# Designing a minibinder for Legionella QdtA

The target is a sugar 3,4-ketoisomerase QdtA cupin domain-containing protein from Legionella.

Target sequence: MKDELVEIREFKSIGDDERGVTQEFSIGKNQSEFLCITRKKDTISGNNYHLGIENSLSPKRFVLLTGCIELVYRQVDSHQKHSKVLKAPCIIAIKPKVIHAVKAITDILLLECNSLADIQKDNFKVLV

Starting binder sequence: NFARYMRLIEEAMELPDKVFSGEEGARRRLINLLQQIQQIIAERFNEEEQYEAINVILKIVESKSAEEQLSYLQQLKALVEEFIRRAEASQ

Predicted starting complex, target first:
């Protein structure tokens, strides 16, 4: 079912042999700066939204590299909460004005596809 | 805490004329001040108060004229003053 607030994309498998697996993914836009993030099981991160002023935040993109999360989210002008359980690997795109939080179900490794400066310019704290 | 919050709102209220005259950096400075204001609100006030504040903050961001933007900034100031009164009454 298509979700208008978030988009989840899978990696594409291109090789699987005795050495391991090779997979390809795209974040859909050029990006040279990333945040590499680890989180311990049972921690909660986020509780924010972005206006999407910077291209890297329209949409905001994460790459979940290891582990499992619960993504909880809602549009800023709605009280209706949504939830998805997501397993690595995947790409997660979150639209501007979508309040979101990430609960680490396991230890996780994420890439956030923006610079720190982009977040510092456009980050609005609020509980989901 | 509230002194800092009131300074942030007062600084933001000086910006609408600069934003709509096209002064470089004025809109980014306004956004930065609004982020700090919302962070304070998120730390101190309940979910419904945060919802009310977000609605006004988005109207400030989306304003089409300096007069409109200043009007919404005045509404945000009044809203936070009301939150403070509610918090003090519950002590």
């Amino acid at each position: 079912m298509k979700d208008e607030l978030v988009e989840i994309r899978e990696f594409k498998s291109i090789g699987d042999d005795e050495r391991g697996v090779t997979q390809e993914f795209s974040i859909g836009k050029n990006q040279s700066e990333f945040l590499c993030i680890t989180r311990k099981k049972d921690t909660i991160s986020g509780n924010n939204y972005h206006l999407g002023i910077e291209n890297s935040l329209s949409p905001k993109r994460f790459v979940l590299l290891t582990g499992c999360i619960e993504l909880v989210y809602r549009q800023v002008d709605s009280h209706q909460k949504h939830s998805k359980v997501l397993k690595a690997p995947c790409i997660i795109a979150i639209k501007p004005k979508v309040i979101h939080a990430v609960k680490a179900i396991t230890d996780i490794l994420l890439l956030e596809c923006n610079s720190l400066a982009d977040i510092q310019k456009d980050n609005f704290k609020v509980l989901v | 805490n509230f002194a800092r919050y009131m300074r942030l709102i007062e600084e933001a209220m000086e910006l609408p004329d600069k934003v709509f005259s096209g002064e470089e950096g004025a809109r980014r400075r306004l956004i930065n001040l609004l982020q700090q204001i919302q962070q304070i609100i998120a730390e101190r006030f309940n979910e419904e108060e945060q919802y009310e504040a977000i609605n006004v903050i988005l109207k400030i961001v989306e304003s089409k004229s300096a007069e409109e933007q200043l009007s919404y900034l005045q509404q945000l100031k009044a809203l936070v003053e009301e939150f403070i009164r509610r918090a003090e009454a519950s002590q």

Nothing here is measured: all structures and outcomes are computed predictions.

## Trial 1: L34N and V61S

The L34N/V61S variant's predicted binding underperforms that of the parent sequence, meaning the best design so far. On helix 3, binder V61 rests against target L51, which the small, polar serine hardly reaches. On helix 2, position 34 remains marginal, while binder I31 loses target F124. Reduced hydrophobic contact is the likely cost, and both changes are dropped.

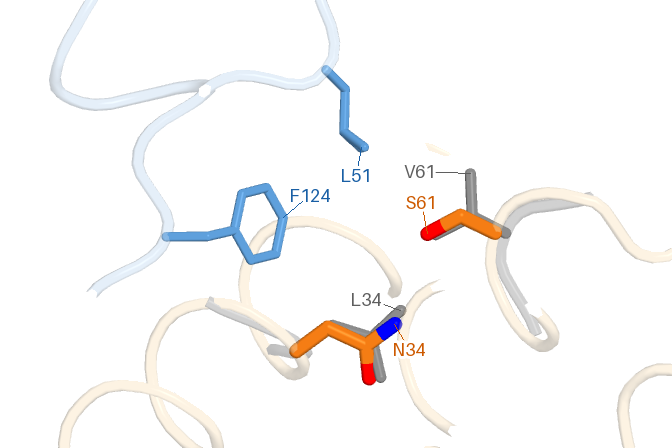
L34N and V61S near target L51 and F124, with old side chains gray, new ones orange and target residues blue. Here and below, any dashes link polar atoms that lie close in one sampled model; some don't hold up in repeat predictions, and the text doesn't count them.

## Trial 2: R28M

Per the model, R28M probably leaves affinity about unchanged. Binder R28, on helix 2, holds a positive charge near target K121. Methionine replaces this potential repulsion with nonpolar contact, which apparently is not enough to help. The parent sequence stays.

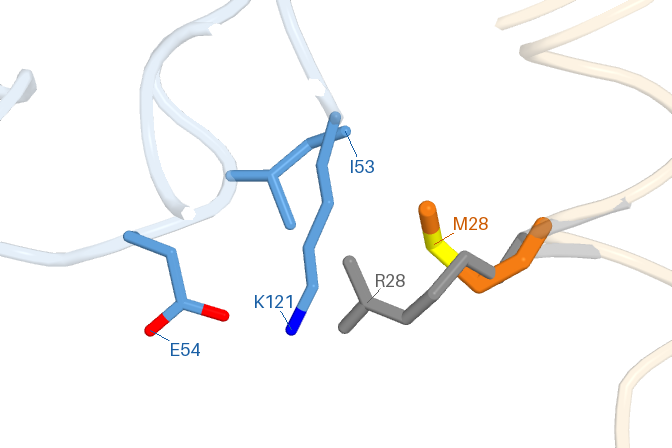
R28M beside target I53, E54 and K121.

## Trial 3: I31F and L34M

Together, I31F and L34M are predicted to be affinity-reducing. Binder I31 nestles among target L51, I53 and F124, whereas phenylalanine keeps only I53. Binder M34, like the leucine, merely grazes F124. The rigid ring may fit this hydrophobic patch poorly, and neither change is kept.

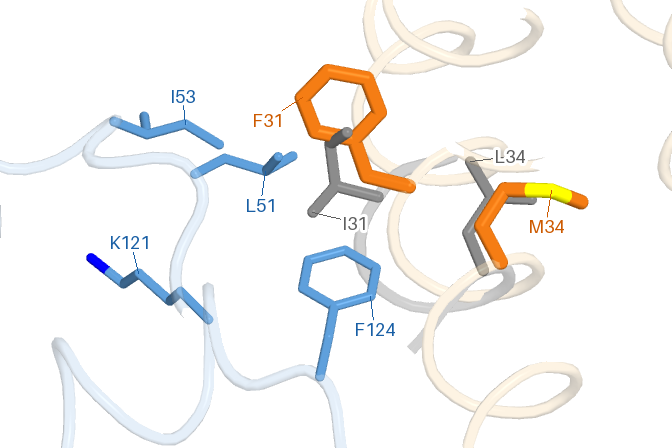
I31F and L34M with target L51, I53 and F124.

## Trial 4: Q38F

Following Q38F, the binder is expected to bind far less tightly. Binder Q38, on helix 2, hydrogen-bonds to target Y49 and the K125 backbone and lies against F124. Phenylalanine cannot form those bonds and may be too bulky, but the variant has no reliable pose to inspect. It is discarded.

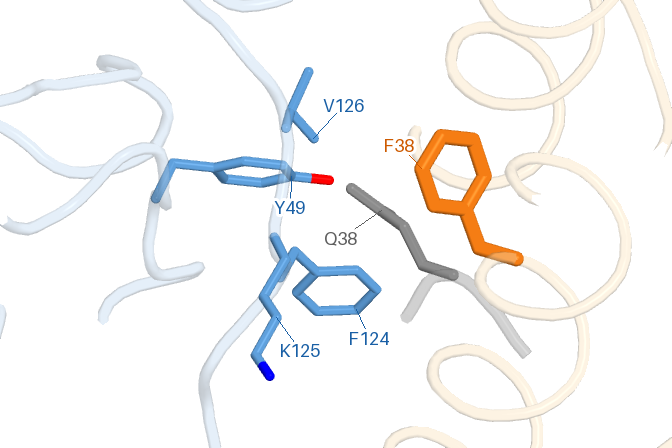
Q38F near target Y49, F124 and K125.

## Trial 5: R28Q and Q35M

Versus the parent sequence, R28Q with Q35M is predicted to bind far better. Binder Q28 removes the like charge beside target K121, touches that residue and hydrogen-bonds to its backbone. On helix 2, M35 gives up glutamine's bonds to the backbone of target Q120, D122 and N123, and lies along the loop from K121 to F124. Either change could drive the gain, and both enter the parent sequence.

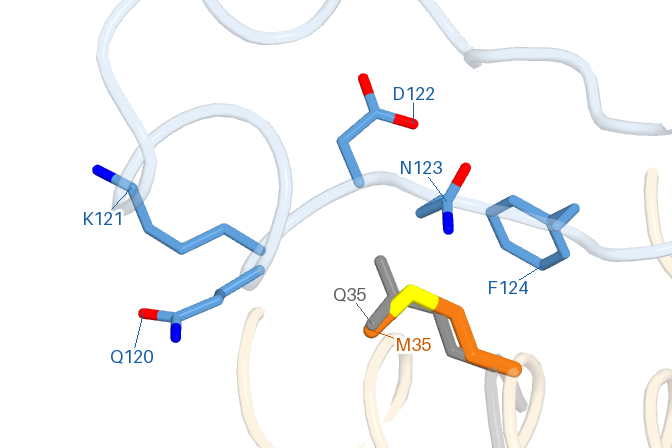
Q35M along target residues Q120 to F124.

## Trial 6: N32L and L58E

In modelled binding, the N32L/L58E variant falls short of the parent sequence. Binder position 32 stays peripheral. On helix 3, E58 keeps target V76 and adds a hydrogen bond to Y49 and a salt bridge to K97, but binder Q38 loses Y49. Partly burying a charge may cost more than the new bonds repay. Both changes are dropped.

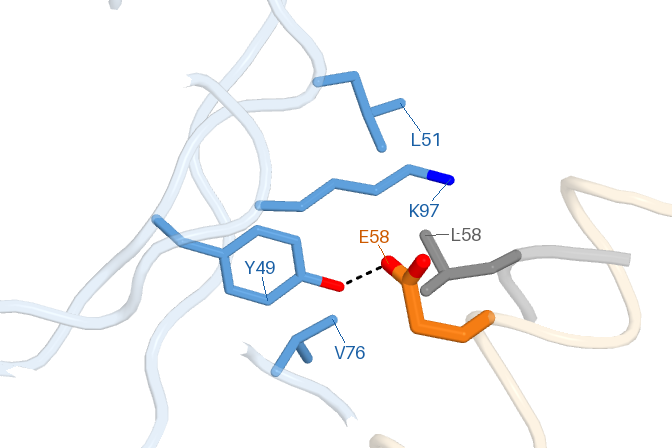
L58E among target Y49, L51, V76 and K97.

## Trial 7: N55Q

According to the model, N55Q probably boosts affinity. Binder N55, on helix 3, has no lasting contact with the target. Glutamine, longer by a methylene group, hydrogen-bonds to the backbone of target V76 and touches D77, so reach plausibly explains the gain. Binder A42 also meets target K125, and binder Q50 bonds to the backbone of target L127. N55Q is carried forward.

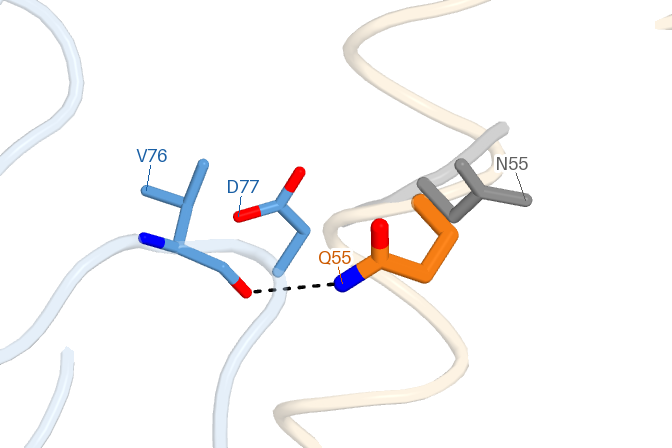
N55Q beside target V76 and D77.

## Trial 8: Q28L

The prediction marks Q28L as strongly affinity-reducing. Leucine cannot reproduce glutamine's hydrogen bond to the backbone of target K121 and finds no steady contact of its own. Binder Q50 also loses its bond to target L127. This single change suggests that position 28 needs a polar tip, and Q28 stays.

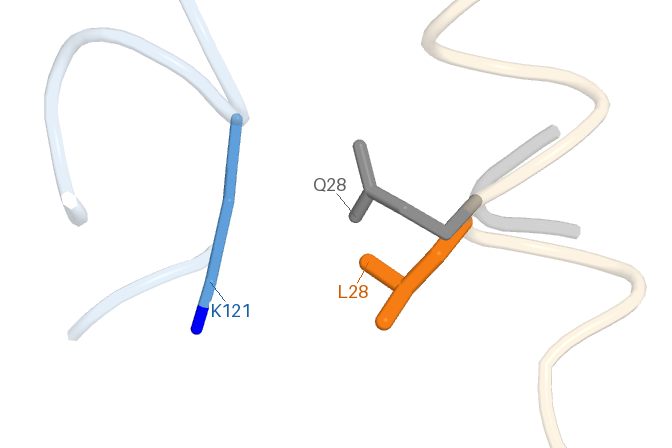
Q28L next to target K121.

## Trial 9: Q28A and Y51Q

After Q28A and Y51Q, predicted binding is much weaker. Binder A28 loses target K121. On helix 3, binder Y51 covers target D77, S78 and H79 and bonds to the D77 backbone; glutamine keeps H79 and bonds instead to R74 and the V76 backbone. Given trial 8, position 28 could explain much of the loss. Neither change is kept.

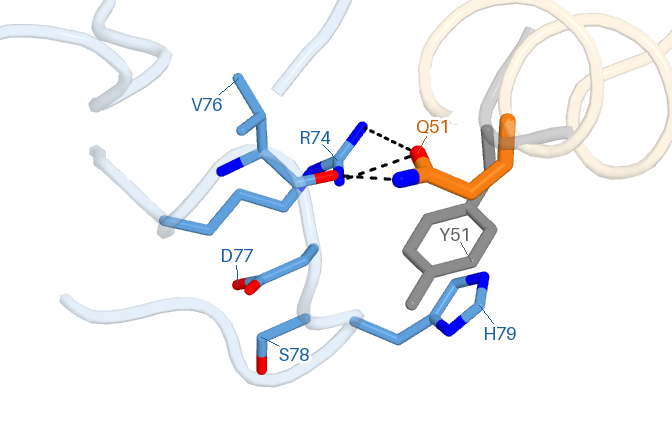
Y51Q with target R74 and V76 to H79.

## Trial 10: Y51R and L58P

Against the parent sequence, Y51R with L58P binds far worse in the model. Binder R51 hydrogen-bonds to target H79 but abandons D77 and S78 and brings a positive charge near R74. Binder P58 trades target V76 for Y49, L51 and K97, and proline tends to disrupt helices. Both changes may hurt, and both are discarded.

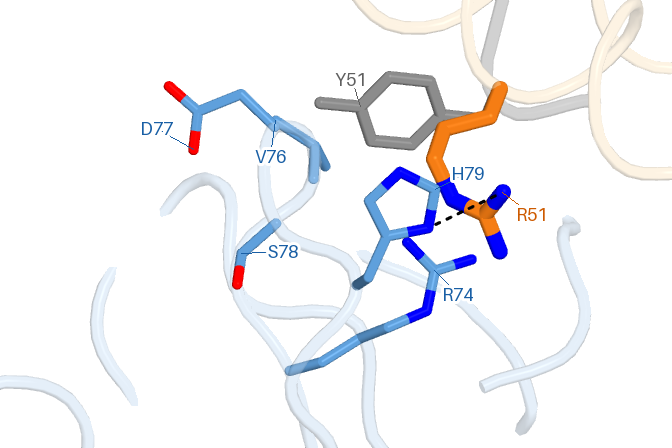
Y51R near target R74, D77 and H79.

## Trial 11: A42Y and E62W

The A42Y/E62W variant's computed binding parallels that of the parent sequence. On helix 2, tyrosine extends alanine's contact with target K125 to N47, V126 and L127. On helix 3, tryptophan forfeits the salt bridge from binder E62 to target K97. The effects may cancel, or both may be small. The parent sequence stands.

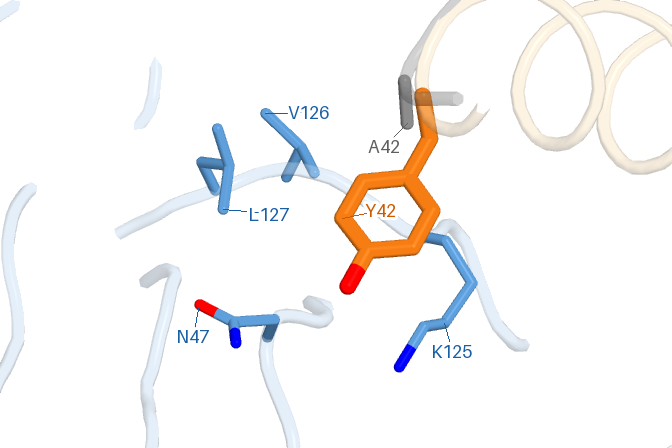
A42Y beside target N47 and K125 to L127.

## Trial 12: M35Y and E47A

Per the model, M35Y with E47A probably lowers affinity sharply. Binder M35 follows the target loop from K121 to F124, while E47, on helix 3, only brushes target K81 and V128. That makes the bulky tyrosine the likelier cause, though no dependable pose is available to confirm it. The pair is dropped.

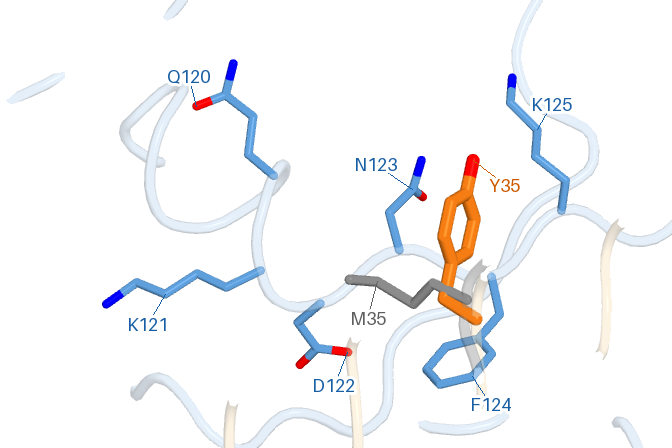
M35Y with target residues Q120 to K125.

## Trial 13: I31L and M35A

The computed effect of I31L with M35A is affinity-reducing. Binder L31 only skims target I53 and F124, which isoleucine contacts closely. Binder A35 keeps F124 but loses target K121 to N123. Both changes thin the packing in this region, a likely reason for the decline, and neither is kept.

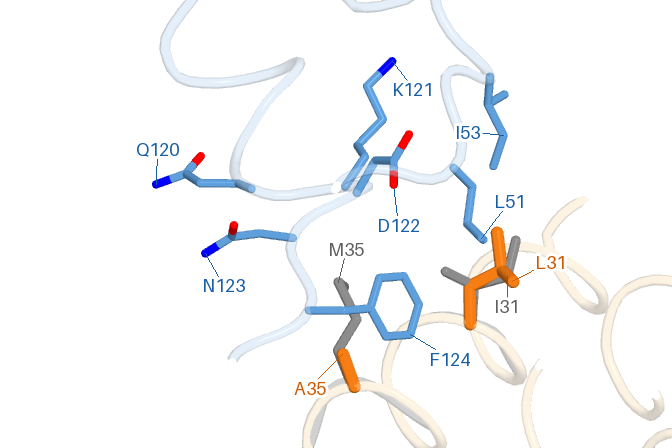
I31L and M35A near target L51, I53 and K121 to F124.

## Trial 14: I31F

With I31F alone, the binder is expected to hold the target less tightly. The ring touches target L51 and I53 but loses F124, as it does in trial 3. Compact, branched isoleucine appears to match this patch better, and it stays.

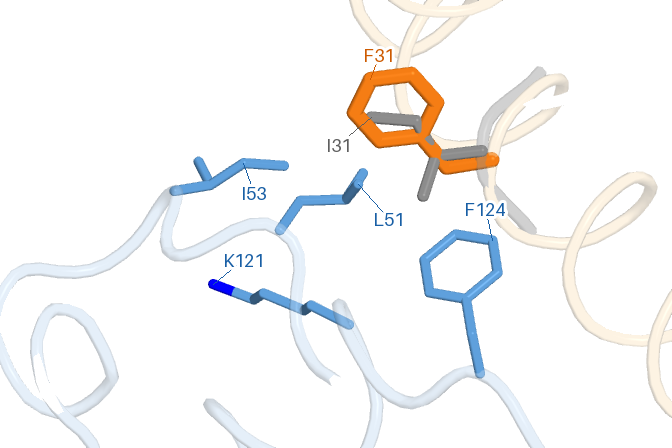
I31F among target L51, I53 and F124.

## Trial 15: Q28R and I54A

Compared with the parent sequence, Q28R with I54A is predicted to bind about equally well. Unlike in the starting design, binder R28 here bonds to the backbone of target K121. On helix 3, A54 largely withdraws from target Y49, V76 and V126, but binder I57 gains target F124 and binder L58 gains target K97, perhaps compensating. The parent sequence is retained.

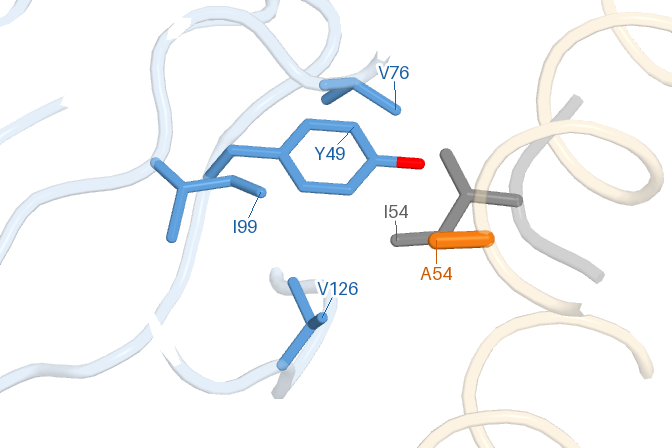
I54A facing target Y49, V76 and V126.

## Trial 16: E47W and L58I

The E47W/L58I variant trails the parent sequence in predicted binding. Binder W47 spreads across target R74, H79, L127 and V128, bonding to the V128 backbone, while I58 exchanges target V76 for Y49 and K97. These broader contacts do not readily explain the decline. Both changes are dropped.

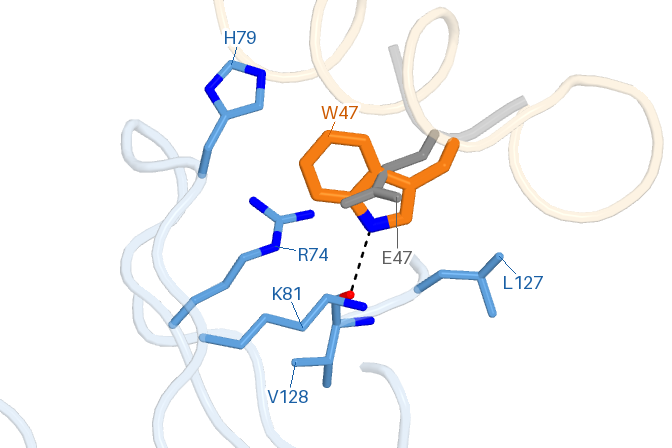
E47W with target R74, H79, L127 and V128.

## Trial 17: M35Y and E62K

The model suggests that M35Y with E62K greatly lowers affinity. No trustworthy pose emerges, as in the earlier trial containing M35Y, so tyrosine may not fit against the target loop. However, E62K also turns the salt-bridge partner of target K97 into a like charge. Neither change is kept.

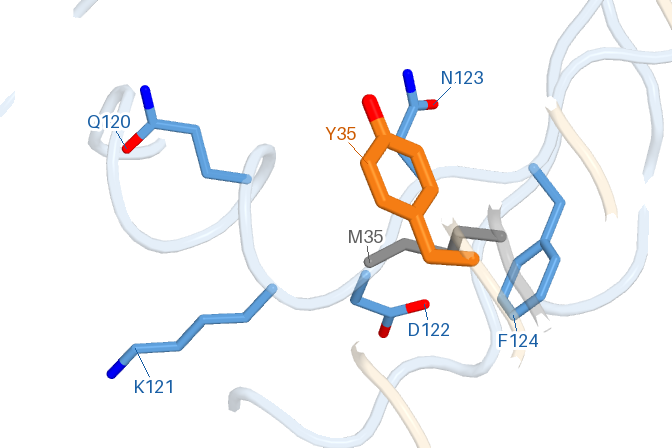
M35Y beside target residues Q120 to F124.

## Trial 18: Q38A and I54T

The Q38A/I54T variant is predicted to bind more avidly than the parent sequence. Binder A38 surrenders the hydrogen bonds to target Y49 and K125, and T54 keeps target Y49 and V76 but loses V126. Meanwhile, binder I57 reaches target F124, and binder L58 adds target Y49 and K97. Smaller side chains may let these neighbors settle closer. Both changes are carried forward.

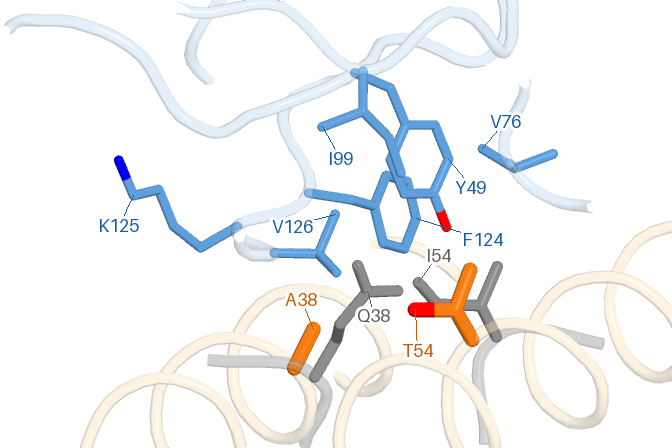
Q38A and I54T near target Y49, V76 and F124 to V126.

## Trial 19: Q28M and Q50D

In computed binding, the Q28M/Q50D variant underperforms the parent sequence. Binder M28 touches target K121 without the backbone hydrogen bond. On helix 3, D50 keeps the bond to target L127 but shifts its packing to V126, and binder E48 loses a bond to target H79. The missing bonds may explain the result, and the pair is dropped.

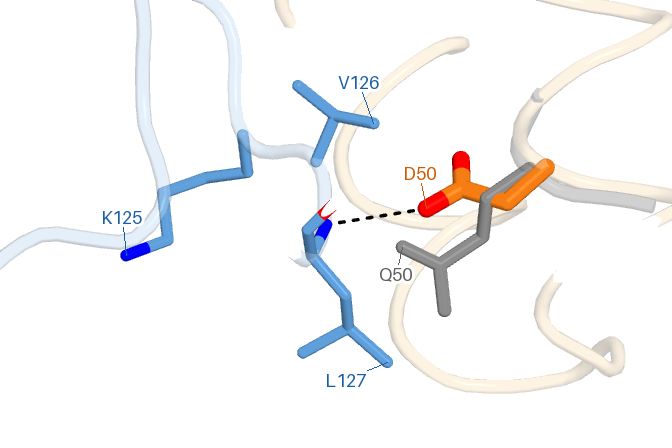
Q50D beside target K125, V126 and L127.

## The final design

The best design comes from trial 18 and carries R28Q, Q35M, Q38A, I54T and N55Q. It is predicted to bind far better than the start, with a confidently modelled interface.

Final binder sequence: NFARYMRLIEEAMELPDKVFSGEEGARQRLINLLMQIAQIIAERFNEEEQYEATQVILKIVESKSAEEQLSYLQQLKALVEEFIRRAEASQ

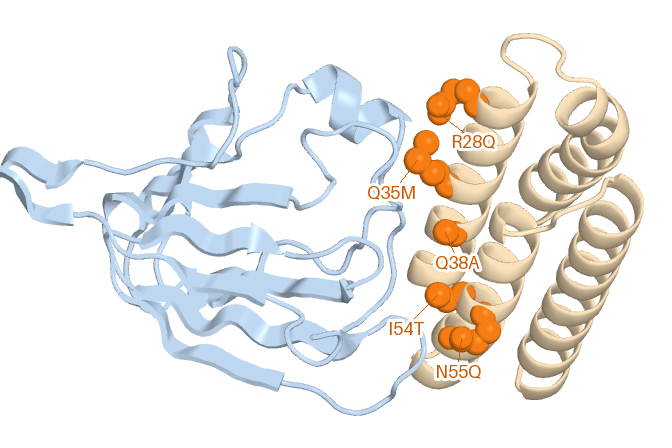
The final complex, with the target pale blue, the binder pale orange and side chains that differ from the start as orange spheres.

## What this target wants

The predictions favor well-fitted aliphatic side chains on binder helices 2 and 3. I31, I57, L58 and V61 together cover target Y49, L51, I53, V76 and F124, while binder M35 follows the target loop from K121 to F124. Small residues at binder positions 38 and 54 are favored as a pair.

Around this center, the predictions favor polar groups that reach the target's backbone. Binder Q28, bonded to target K121, and Q55, bonded to target V76, have the clearest support. Binder Q50 and Y51 bond to target L127 and D77, and binder E47 and E62 pair with target K81 and K97, though none of these is tested alone.

The predictions argue against phenylalanine at binder position 31 or 38 and against losing the hydrogen bond at 28. Less certainly, because the changes come in pairs, they disfavor tyrosine at 35, serine at 61, replacing L58, and positive charges beside target R74 or K97. Added contacts alone do not ensure better predicted binding; fit appears to matter more.